Reading a nanobody interface on citrate lyase holo-[acyl-carrier protein] synthase

The starting design is a nanobody (VHH) of 121 residues, modelled against citrate lyase holo-[acyl-carrier protein] synthase from Desulfosporosinus. All structures here are predictions, and each outcome reflects a computed interface score with no experiment behind it.

Target sequence, possibly a single domain of the protein: MMKECTADELLAAREQRAVLIEQLLKRYNTPLLGMRVNYPGLKKTNTITVAMINEMSPVICTILSDKVRETLFTQGADGPAFYVAVDEGVWALKTLAIKIEEGHSLGRCLDLDVYNRSGSSISRQELGFSKRKCYLCEDYAHHCVRARRHSESEVIEYIEERFRKYR

Starting binder: QVQLVESGGALVQPGGSLRLSCAASGFTLRFYNMYWYRQAPGKEREWVAYINNAGTRTSYEDSVKGRFTISRDDARNTVYLQMNSLKPEDTAVYYCAKLVATLDGELPDSWGQGTQVTVSS

In silico complex, binder last:
């Protein structure tokens, strides 16, 4: 049985992630792409999120091809993640990340972050893209979360169904 | 289908050398960090060596540092372990591995049959 992480453990995992990202950026003169499953709740490490990271990591690397400098799988209380140091311009990499999130059948379940050399993540809005859409409707995700339009179980069910259909 | 096939194991005398090969298929080797593990009779498998996907960083278990060298040839989809100054305690079945995410962290996704290295006089 998977142990639920506490809110404090989740916060600690996020701080450890920031340190890792800083270390990777110092090692390479490239932006960094990070992939996580956008899974609700505290049980972020589970059979679905693990499987999705493993299924999508080679997809990301194939798309990036000869621009891949280094890869790294990580795991903490905030779930499994995959990082790639990419020999690409930061804006081009963010545009590509957005296209994957919007176009790939699993892309809506993924959070593909792009970090510049200083460690700052690049937002969709900096490139003129709209904010992230909701899993279950055409509204923005933050509107659905704030309004509590969809239960945690509804979101999980969507992710599980989409992954099952992908496989 | 992902497959890792180890070869090159043999019986050698103490102080001898051996080069192990790990042929990869079913995935693009250059995207993955690669590992060697070994399992001596009656013991758990233990990590031996690591090489990152770019081939620019390596690390080794303390007892093999300076004697073993991991390398990769991504054009041939192959990883190697050069073993020098072999000792009887190096006797084990050697496995290469590609690590993936699991519920228990980053672990090998499967094990092949390995290749037997025996060091005895």
């Amino acid at each position: 049985m998977m142990k639920e992480c506490t809110a404090d453990e989740l916060l600690a995992a996020r701080e450890q992630r920031a340190v890792l990202i800083e270390q990777l950026l110092k090692r390479y003169n490239t932006p960094l792409l990070g992939m996580r499953v956008n899974y609700p709740g505290l049980k972020k490490t589970n059979t679905i999120t693990v499987a999705m990271i493993n299924e999508m990591s080679p997809v990301i690397c194939t798309i990036l091809s000869d621009k891949v400098r280094e890869t790294l799988f990580t795991q903490g209380a905030d779930g499994p993640a995959f990082y790639v140091a990419v020999d690409e311009g930061v804006w081009a990499l963010k545009t590509l990340a957005i296209k994957i999130e919007e176009g790939h059948s699993l892309g809506r379940c993924l959070d593909l972050d792009v970090y510049n050399r200083s460690g700052s993540s690049i937002s969709r809005q900096e490139l003129g893209f709209s904010k992230r859409k909701c899993y279950l409707c055409e509204d923005y995700a933050h509107h659905c979360v704030r309004a509590r339009r969809h239960s945690e179980s509804e979101v999980i069910e969507y992710i599980e169904e989409r992954f099952r259909k992908y496989r | 289908q992902v497959q890792l096939v180890e070869s090159g194991g043999a019986l050698v005398q103490p102080g001898g050398s051996l080069r192990l090969s790990c042929a990869a298929s079913g995935f693009t080797l250059r995207f993955y960090n690669m590992y060697w593990y070994r399992q001596a009779p009656g013991k758990e498998r233990e990590w031996v060596a690591y090489i990152n996907n770019a081939g620019t960083r390596t690390s080794y278990e303390d007892s093999v540092k300076g004697r073993f060298t991991i390398s990769r040839d991504d054009a041939r989809n192959t990883v190697y372990l050069q073993m020098n100054s072999l000792k009887p305690e190096d006797t084990a079945v050697y496995y290469c591995a590609k690590l993936v995410a699991t519920l228990d962290g980053e672990l090998p996704d499967s094990w092949g049959q390995g290749t037997q290295v025996t060091v005895s006089s």

Numbering runs sequentially along each chain and follows no antibody scheme. All three binding loops meet a target strand running from R69 to Q75. In CDR1, F31 lies against target C61, T62, S65 and V68, while R30 and N33 hydrogen-bond to the target backbone at S65 and T71, respectively. In CDR2, N53 bonds to the backbone of target R69 and T71, and R57 sits beside the like-charged target R27. In CDR3, the backbones of A101 and T102 bond to target N54 and Q75, L103 rests on target M2, T45, N46 and T47, and E106 leans on target F73.

1. What does L99->Q, a polar amide in place of a CDR3 leucine, do to the design? The predicted effect is strongly negative. Leucine only grazes target F73, yet with glutamine the binder cannot be placed reliably. So slight a contact does not explain the loss; perhaps the leucine supports the shape of its own loop.

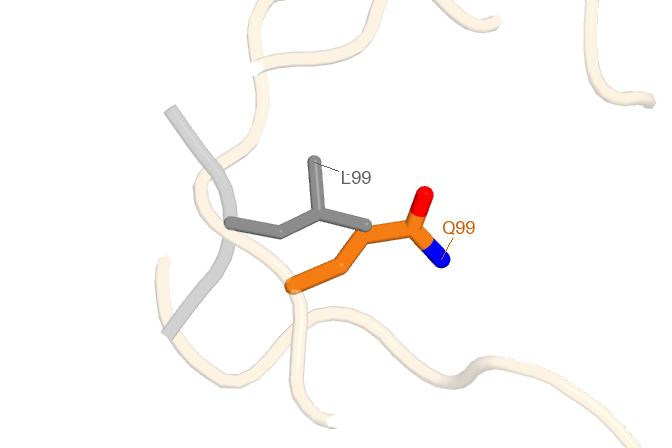
L99->Q, with the old side chain gray and the new one orange; target residues, blue in the close-ups, are too distant to appear here. Throughout, dashed lines are the polar contacts of just the one model drawn; only those that persist from model to model count as bonds in the text.

2. How does the binder fare with Y32->M in CDR1 and N53->Q in CDR2? The pair is predicted to be neutral and is not kept. Tyrosine brushes target S57 and P58, while methionine finds no lasting partner. The longer glutamine keeps the bond to the target R69 backbone and touches V68 and E70, but loses T71. As the binder shifts, its N52 gains a hydrogen bond to target E70 and its R30 loses the one to S65, changes that may offset each other.

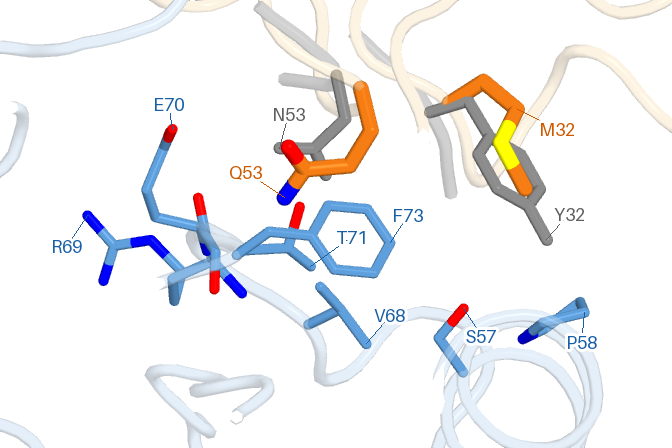
N53->Q and Y32->M, with target S57, P58, V68 to T71 and F73.

3. Does moving a side-chain branch in CDR3, through L103->I, make a difference? By the score it makes essentially none, and the starting design stays. Isoleucine still meets target N46 and T47, though no longer M2 and T45. This patch seems to accept either shape of a hydrophobic side chain this size.

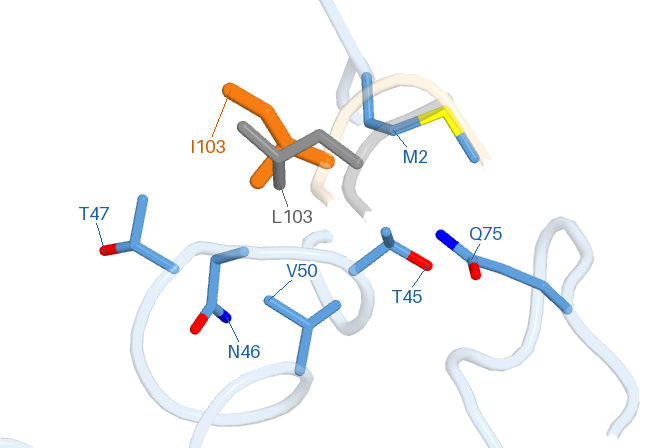
L103->I among target M2, T45, N46, T47, V50 and Q75.

4. What follows from combining N53->H in CDR2 with A101->T in CDR3? The variant comes out far behind in the prediction. Before the edits, N53 bonds to the target strand and the A101 backbone to target N54; afterwards no dependable pose emerges. A ring may fit poorly against the strand, or a branched residue may disturb CDR3, but the pair does not separate these possibilities.

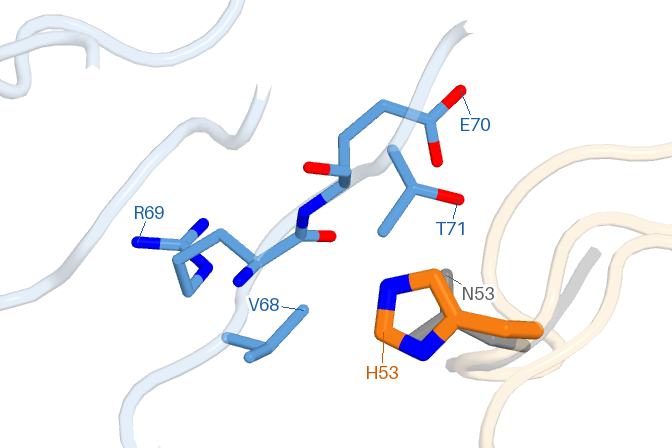
N53->H beside target V68, R69, E70 and T71.

5. Suppose CDR3 takes both A101->V and the charge reversal E106->K: what then? The variant finishes about level and is set aside, although it sits differently. Valine touches target L72 and pairs its backbone with those of F73 and Q75, while lysine gives up glutamate's contact with F73 and lies near the like-charged target K3. Binder V2, F27 and Y32 gain contacts as R30, F31 and R57 lose some. A similar score can hide a rearranged interface.

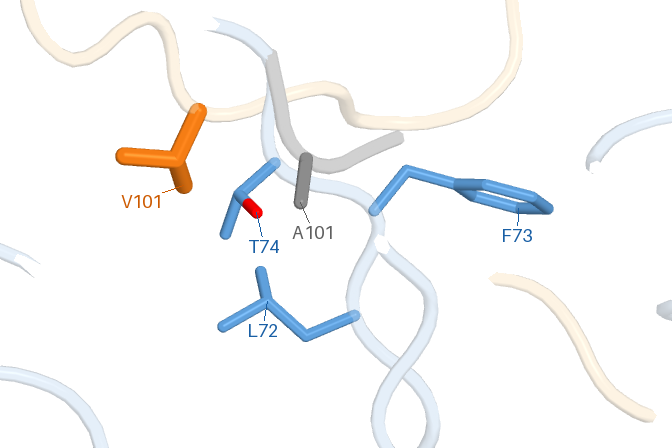
A101->V near target L72, F73 and T74, with the old binder overlaid on the new pose.

6. What happens when two CDR3 acids are replaced, by D104->R and E106->W? The predicted effect is strongly positive, and this becomes the best design so far, with both edits carried forward. Position 104 only skims target Q75 before and after. Where glutamate meets F73 alone, tryptophan spreads over target I53, F73 and T74 and hydrogen-bonds to the T74 backbone. Binder Y32, N52 and A101 also gain contacts with target F73, E70 and V50, respectively. A broad ring with a hydrogen-bond donor plausibly suits this largely nonpolar patch, though this variant cannot divide the credit between the edits.

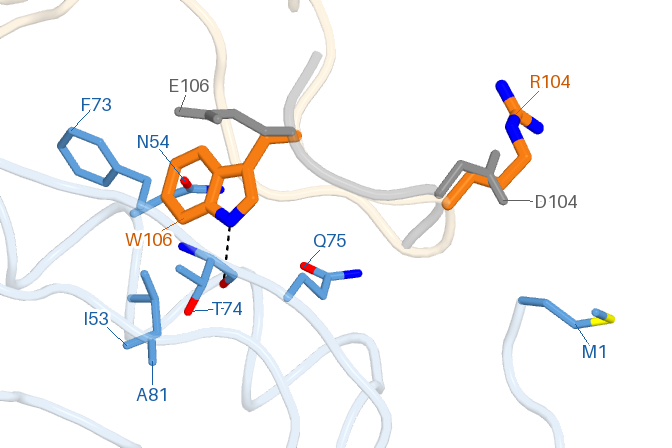
E106->W and D104->R, with target M1, I53, N54, F73 to Q75 and A81.

7. How does V100->T, trading a methyl for a hydroxyl in CDR3, compare with that design? It is predicted to be neutral, so valine remains. Both residues make only glancing contact with target N54, which may be why polarity matters little. Elsewhere, binder T56 bonds to target R27 and binder L99 settles on target F73, while A101 loses its contact with target V50.

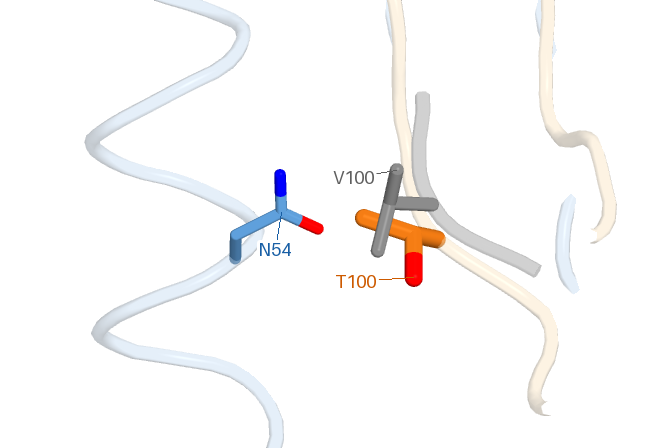
V100->T next to target N54, with the old binder overlaid on the new pose.

8. What is the effect of shortening a CDR3 side chain with L103->A? The variant is inferior by the score. Leucine lies against target M2, N46 and T47, whereas alanine scarcely reaches T45, V50 and Q75. Given the earlier tolerance of isoleucine, the position appears to need enough bulk to cover this patch more than one exact shape.

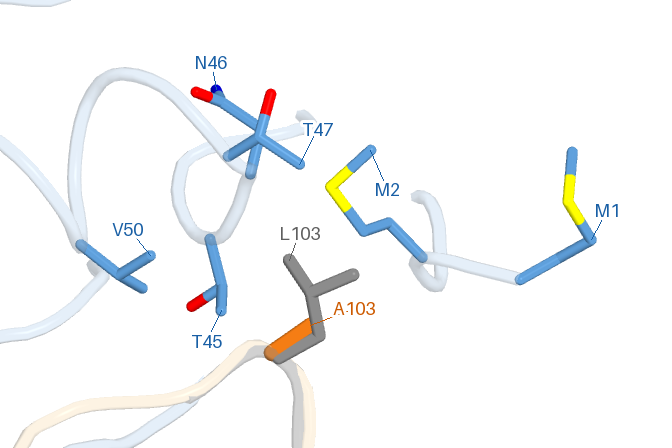
L103->A facing target M1, M2, T45 to T47 and V50.

9. Does adding a ring hydroxyl in CDR1, by F31->Y, change the prediction? The outcome is about the same, and phenylalanine is retained. Tyrosine preserves the packing against target C61 and V68 and the backbone hydrogen bond to T71, but drops the contact with S65. The aromatic ring that both share probably does the useful work.

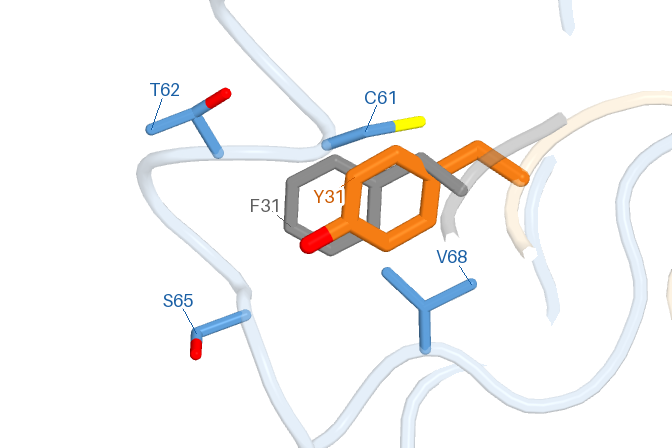
F31->Y against target C61, T62, S65 and V68.

10. And if T102->L makes a small polar CDR3 residue larger and hydrophobic? The edit is predicted to be strongly deleterious. T102 bonds to target Q75 through its backbone, and the leucine variant has no trustworthy placement. Leucine has the same backbone atoms, so that contact alone is no explanation; threonine may help hold the loop in a suitable conformation.

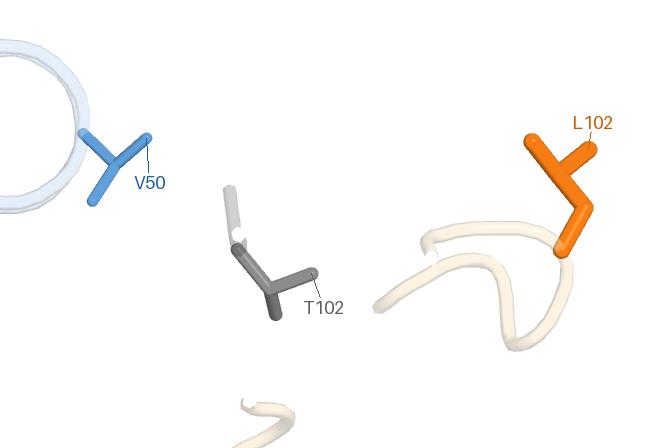
T102->L near target V50, with the variant overlaid on the earlier design's pose.

11. Where does the design land when V100->I enlarges one CDR3 residue and L103->A trims another? It comes out behind in the prediction. Isoleucine now sits against target N54, which valine hardly reaches, but alanine again gives up target M2, N46 and T47. The outcome resembles that of L103->A alone, suggesting that the added contact does little to compensate.

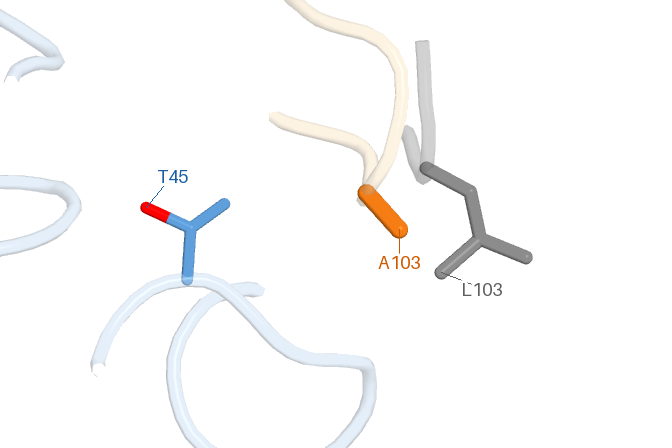
L103->A near target T45, with the old binder overlaid on the new pose.

12. What about N53->H in CDR2 together with W106->D in CDR3? This variant is far inferior by the score. In the best design so far, N53 hydrogen-bonds to target R69 and T71, and W106 covers target I53, F73 and T74. With both replaced, the prediction settles on no reliable arrangement. Contacts at both ends of the strand are at stake, so the pair alone cannot assign blame.

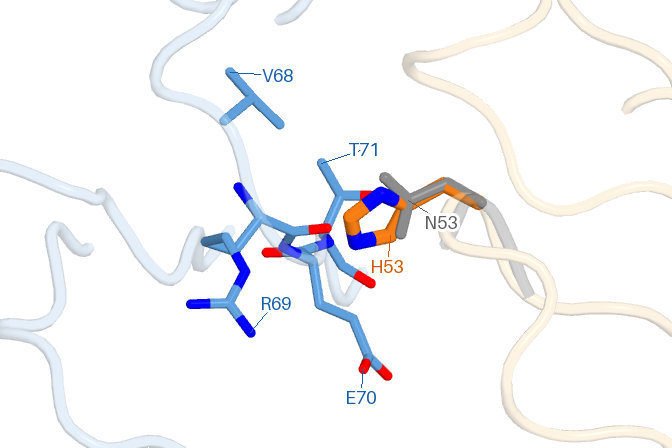
N53->H with target V68 to T71, the variant overlaid on the earlier design's pose.

13. How does an aliphatic side chain compare with an aromatic one in CDR1, as in F31->L? Leucine comes out far behind in the prediction. It still touches target C61 and V68, but the S65 contact and the backbone bond to T71 are gone. Tyrosine also loses S65 without penalty, so the likelier cause is the missing ring, which may position the binder backbone against the strand.

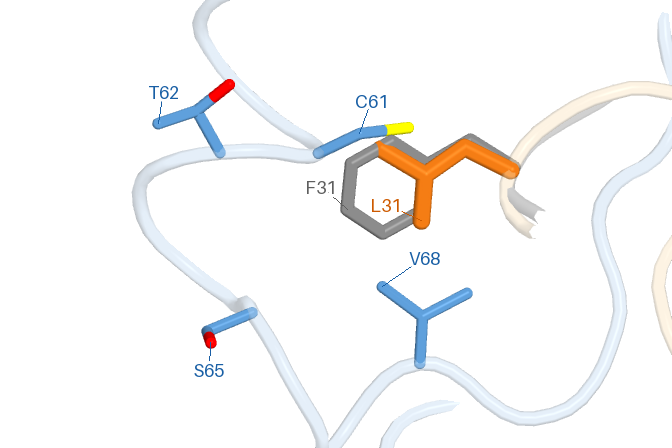
F31->L with target C61, T62, S65 and V68.

14. What do two CDR1 edits, R30->S and Y32->I, do together? Their predicted effect is strongly negative. Arginine bonds to the backbone of target S65 and tyrosine rests on target F73; neither smaller replacement keeps a stable contact, and the binder shifts. Lost reach is a plausible reason, although neither edit is tested separately.

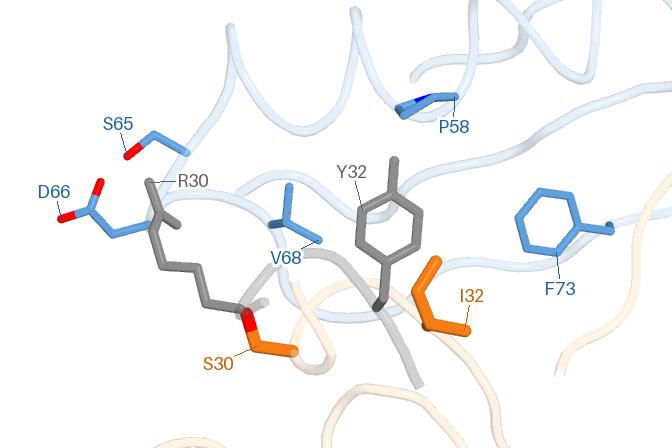
R30->S and Y32->I, with target P58, S65, D66, V68 and F73.

15. What does the CDR3 edit W106->D do by itself? It is predicted to be strongly deleterious. Tryptophan's hold on target I53, F73 and T74 gives way to a complex that cannot be modelled with confidence. A short, charged side chain is probably a poor match for that surface. This edit is enough to account for variant 12, which leaves the effect of N53->H unresolved.

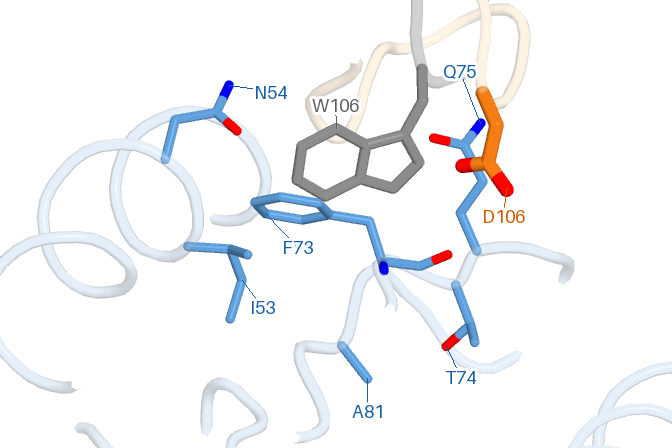
W106->D among target I53, N54, F73 to Q75 and A81.

16. How does a small uncharged residue fare at the same site, with W106->T? The variant is inferior by the score, though less severely than with aspartate. Threonine only brushes target F73, T74 and Q75, and the pose moves: binder F31 loses target V68, and binder N53 loses hydrogen bonds to R69 and T71. Since R104 is present throughout, tryptophan itself matters, apparently steadying the other loops too.

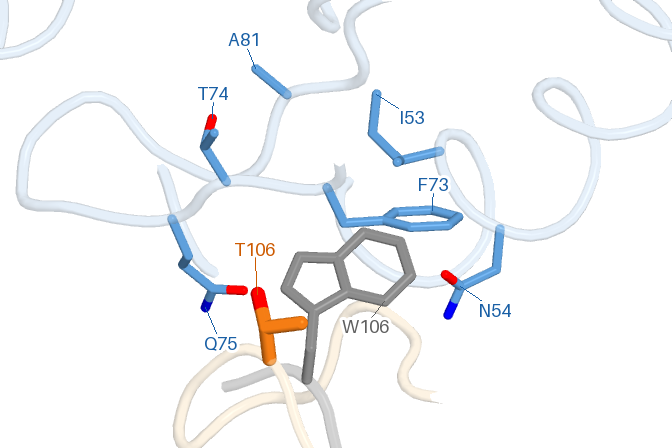
W106->T among target I53, N54, F73 to Q75 and A81.

17. What comes of putting a proline into CDR1 with N33->P? The edit is predicted to be beneficial and joins the best design so far. Asparagine, which bonds to the target T71 backbone in the starting design, by now only grazes T71 and F73. Proline packs against F73, and binder W106 extends its contact to target Q75. The nonpolar ring likely suits the aromatic neighbour better than an underused amide, and may also stiffen the loop.

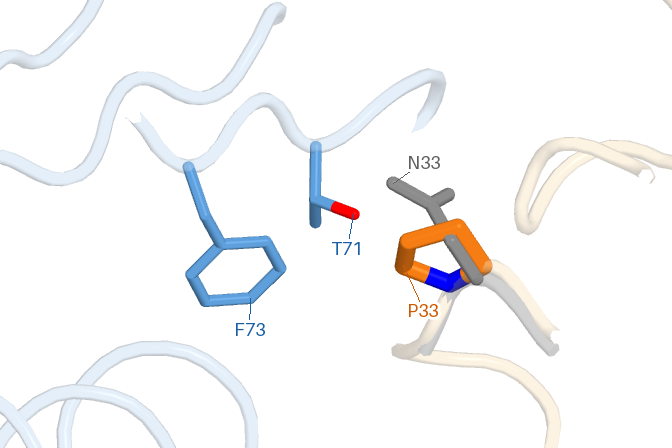
N33->P beside target T71 and F73.

18. What happens when G105->Y gives a CDR3 glycine a large side chain? The predicted effect is negative, so glycine stays. Either residue makes only faint contact with target Q75. The binder's R104 backbone gains a bond to Q75, but its F31 loses target T62 and its L103 loses target T45. Glycine may permit a turn that tyrosine strains.

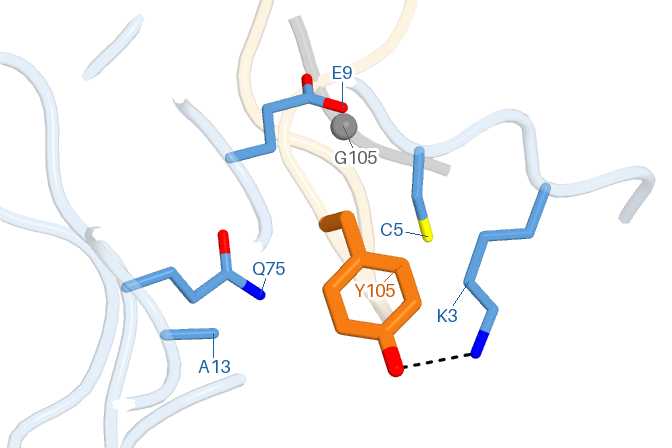
G105->Y with target K3, C5, E9, A13 and Q75.

The best design overall is variant 17, which carries N33->P, D104->R and E106->W. It comes out far ahead of the start in the prediction, and its interface is modelled with confidence.

Final binder: QVQLVESGGALVQPGGSLRLSCAASGFTLRFYPMYWYRQAPGKEREWVAYINNAGTRTSYEDSVKGRFTISRDDARNTVYLQMNSLKPEDTAVYYCAKLVATLRGWLPDSWGQGTQVTVSS

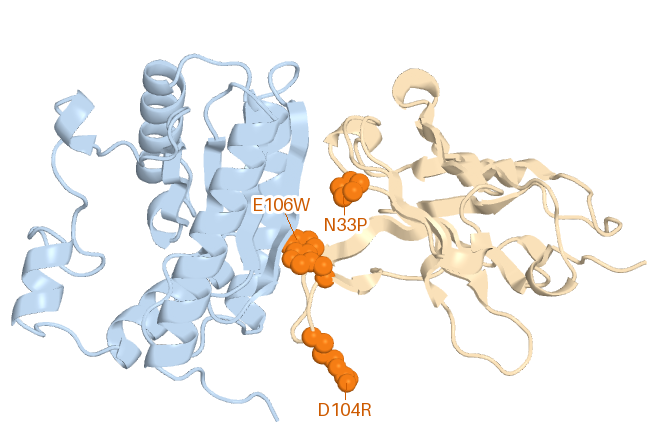
The whole final complex, with the target pale blue, the binder pale orange and the side chains that differ from the start as orange spheres.

Against this target, the predictions favor a binder that hydrogen-bonds along the R69 to Q75 strand and surrounds target F73 with rings: tryptophan at binder position 106, proline at 33 and tyrosine at 32. To either side, they favor an aromatic residue at 31, against target C61 and V68, and leucine or isoleucine at 103, against target N46 and T47. An amide at binder position 53 suits the strand's backbone, while binder R30 and the backbones of A101 and T102 supply further hydrogen bonds. Position 100 tolerates threonine as well as valine, and the separate value of R104 is unknown.

The predictions disfavor small or acidic residues at 106, leucine at 31, alanine at 103, and shrinking 30 and 32 together. They also favor keeping binder L99, T102 and G105, where the replacements tried are costly even though the original residues make little side-chain contact with the target.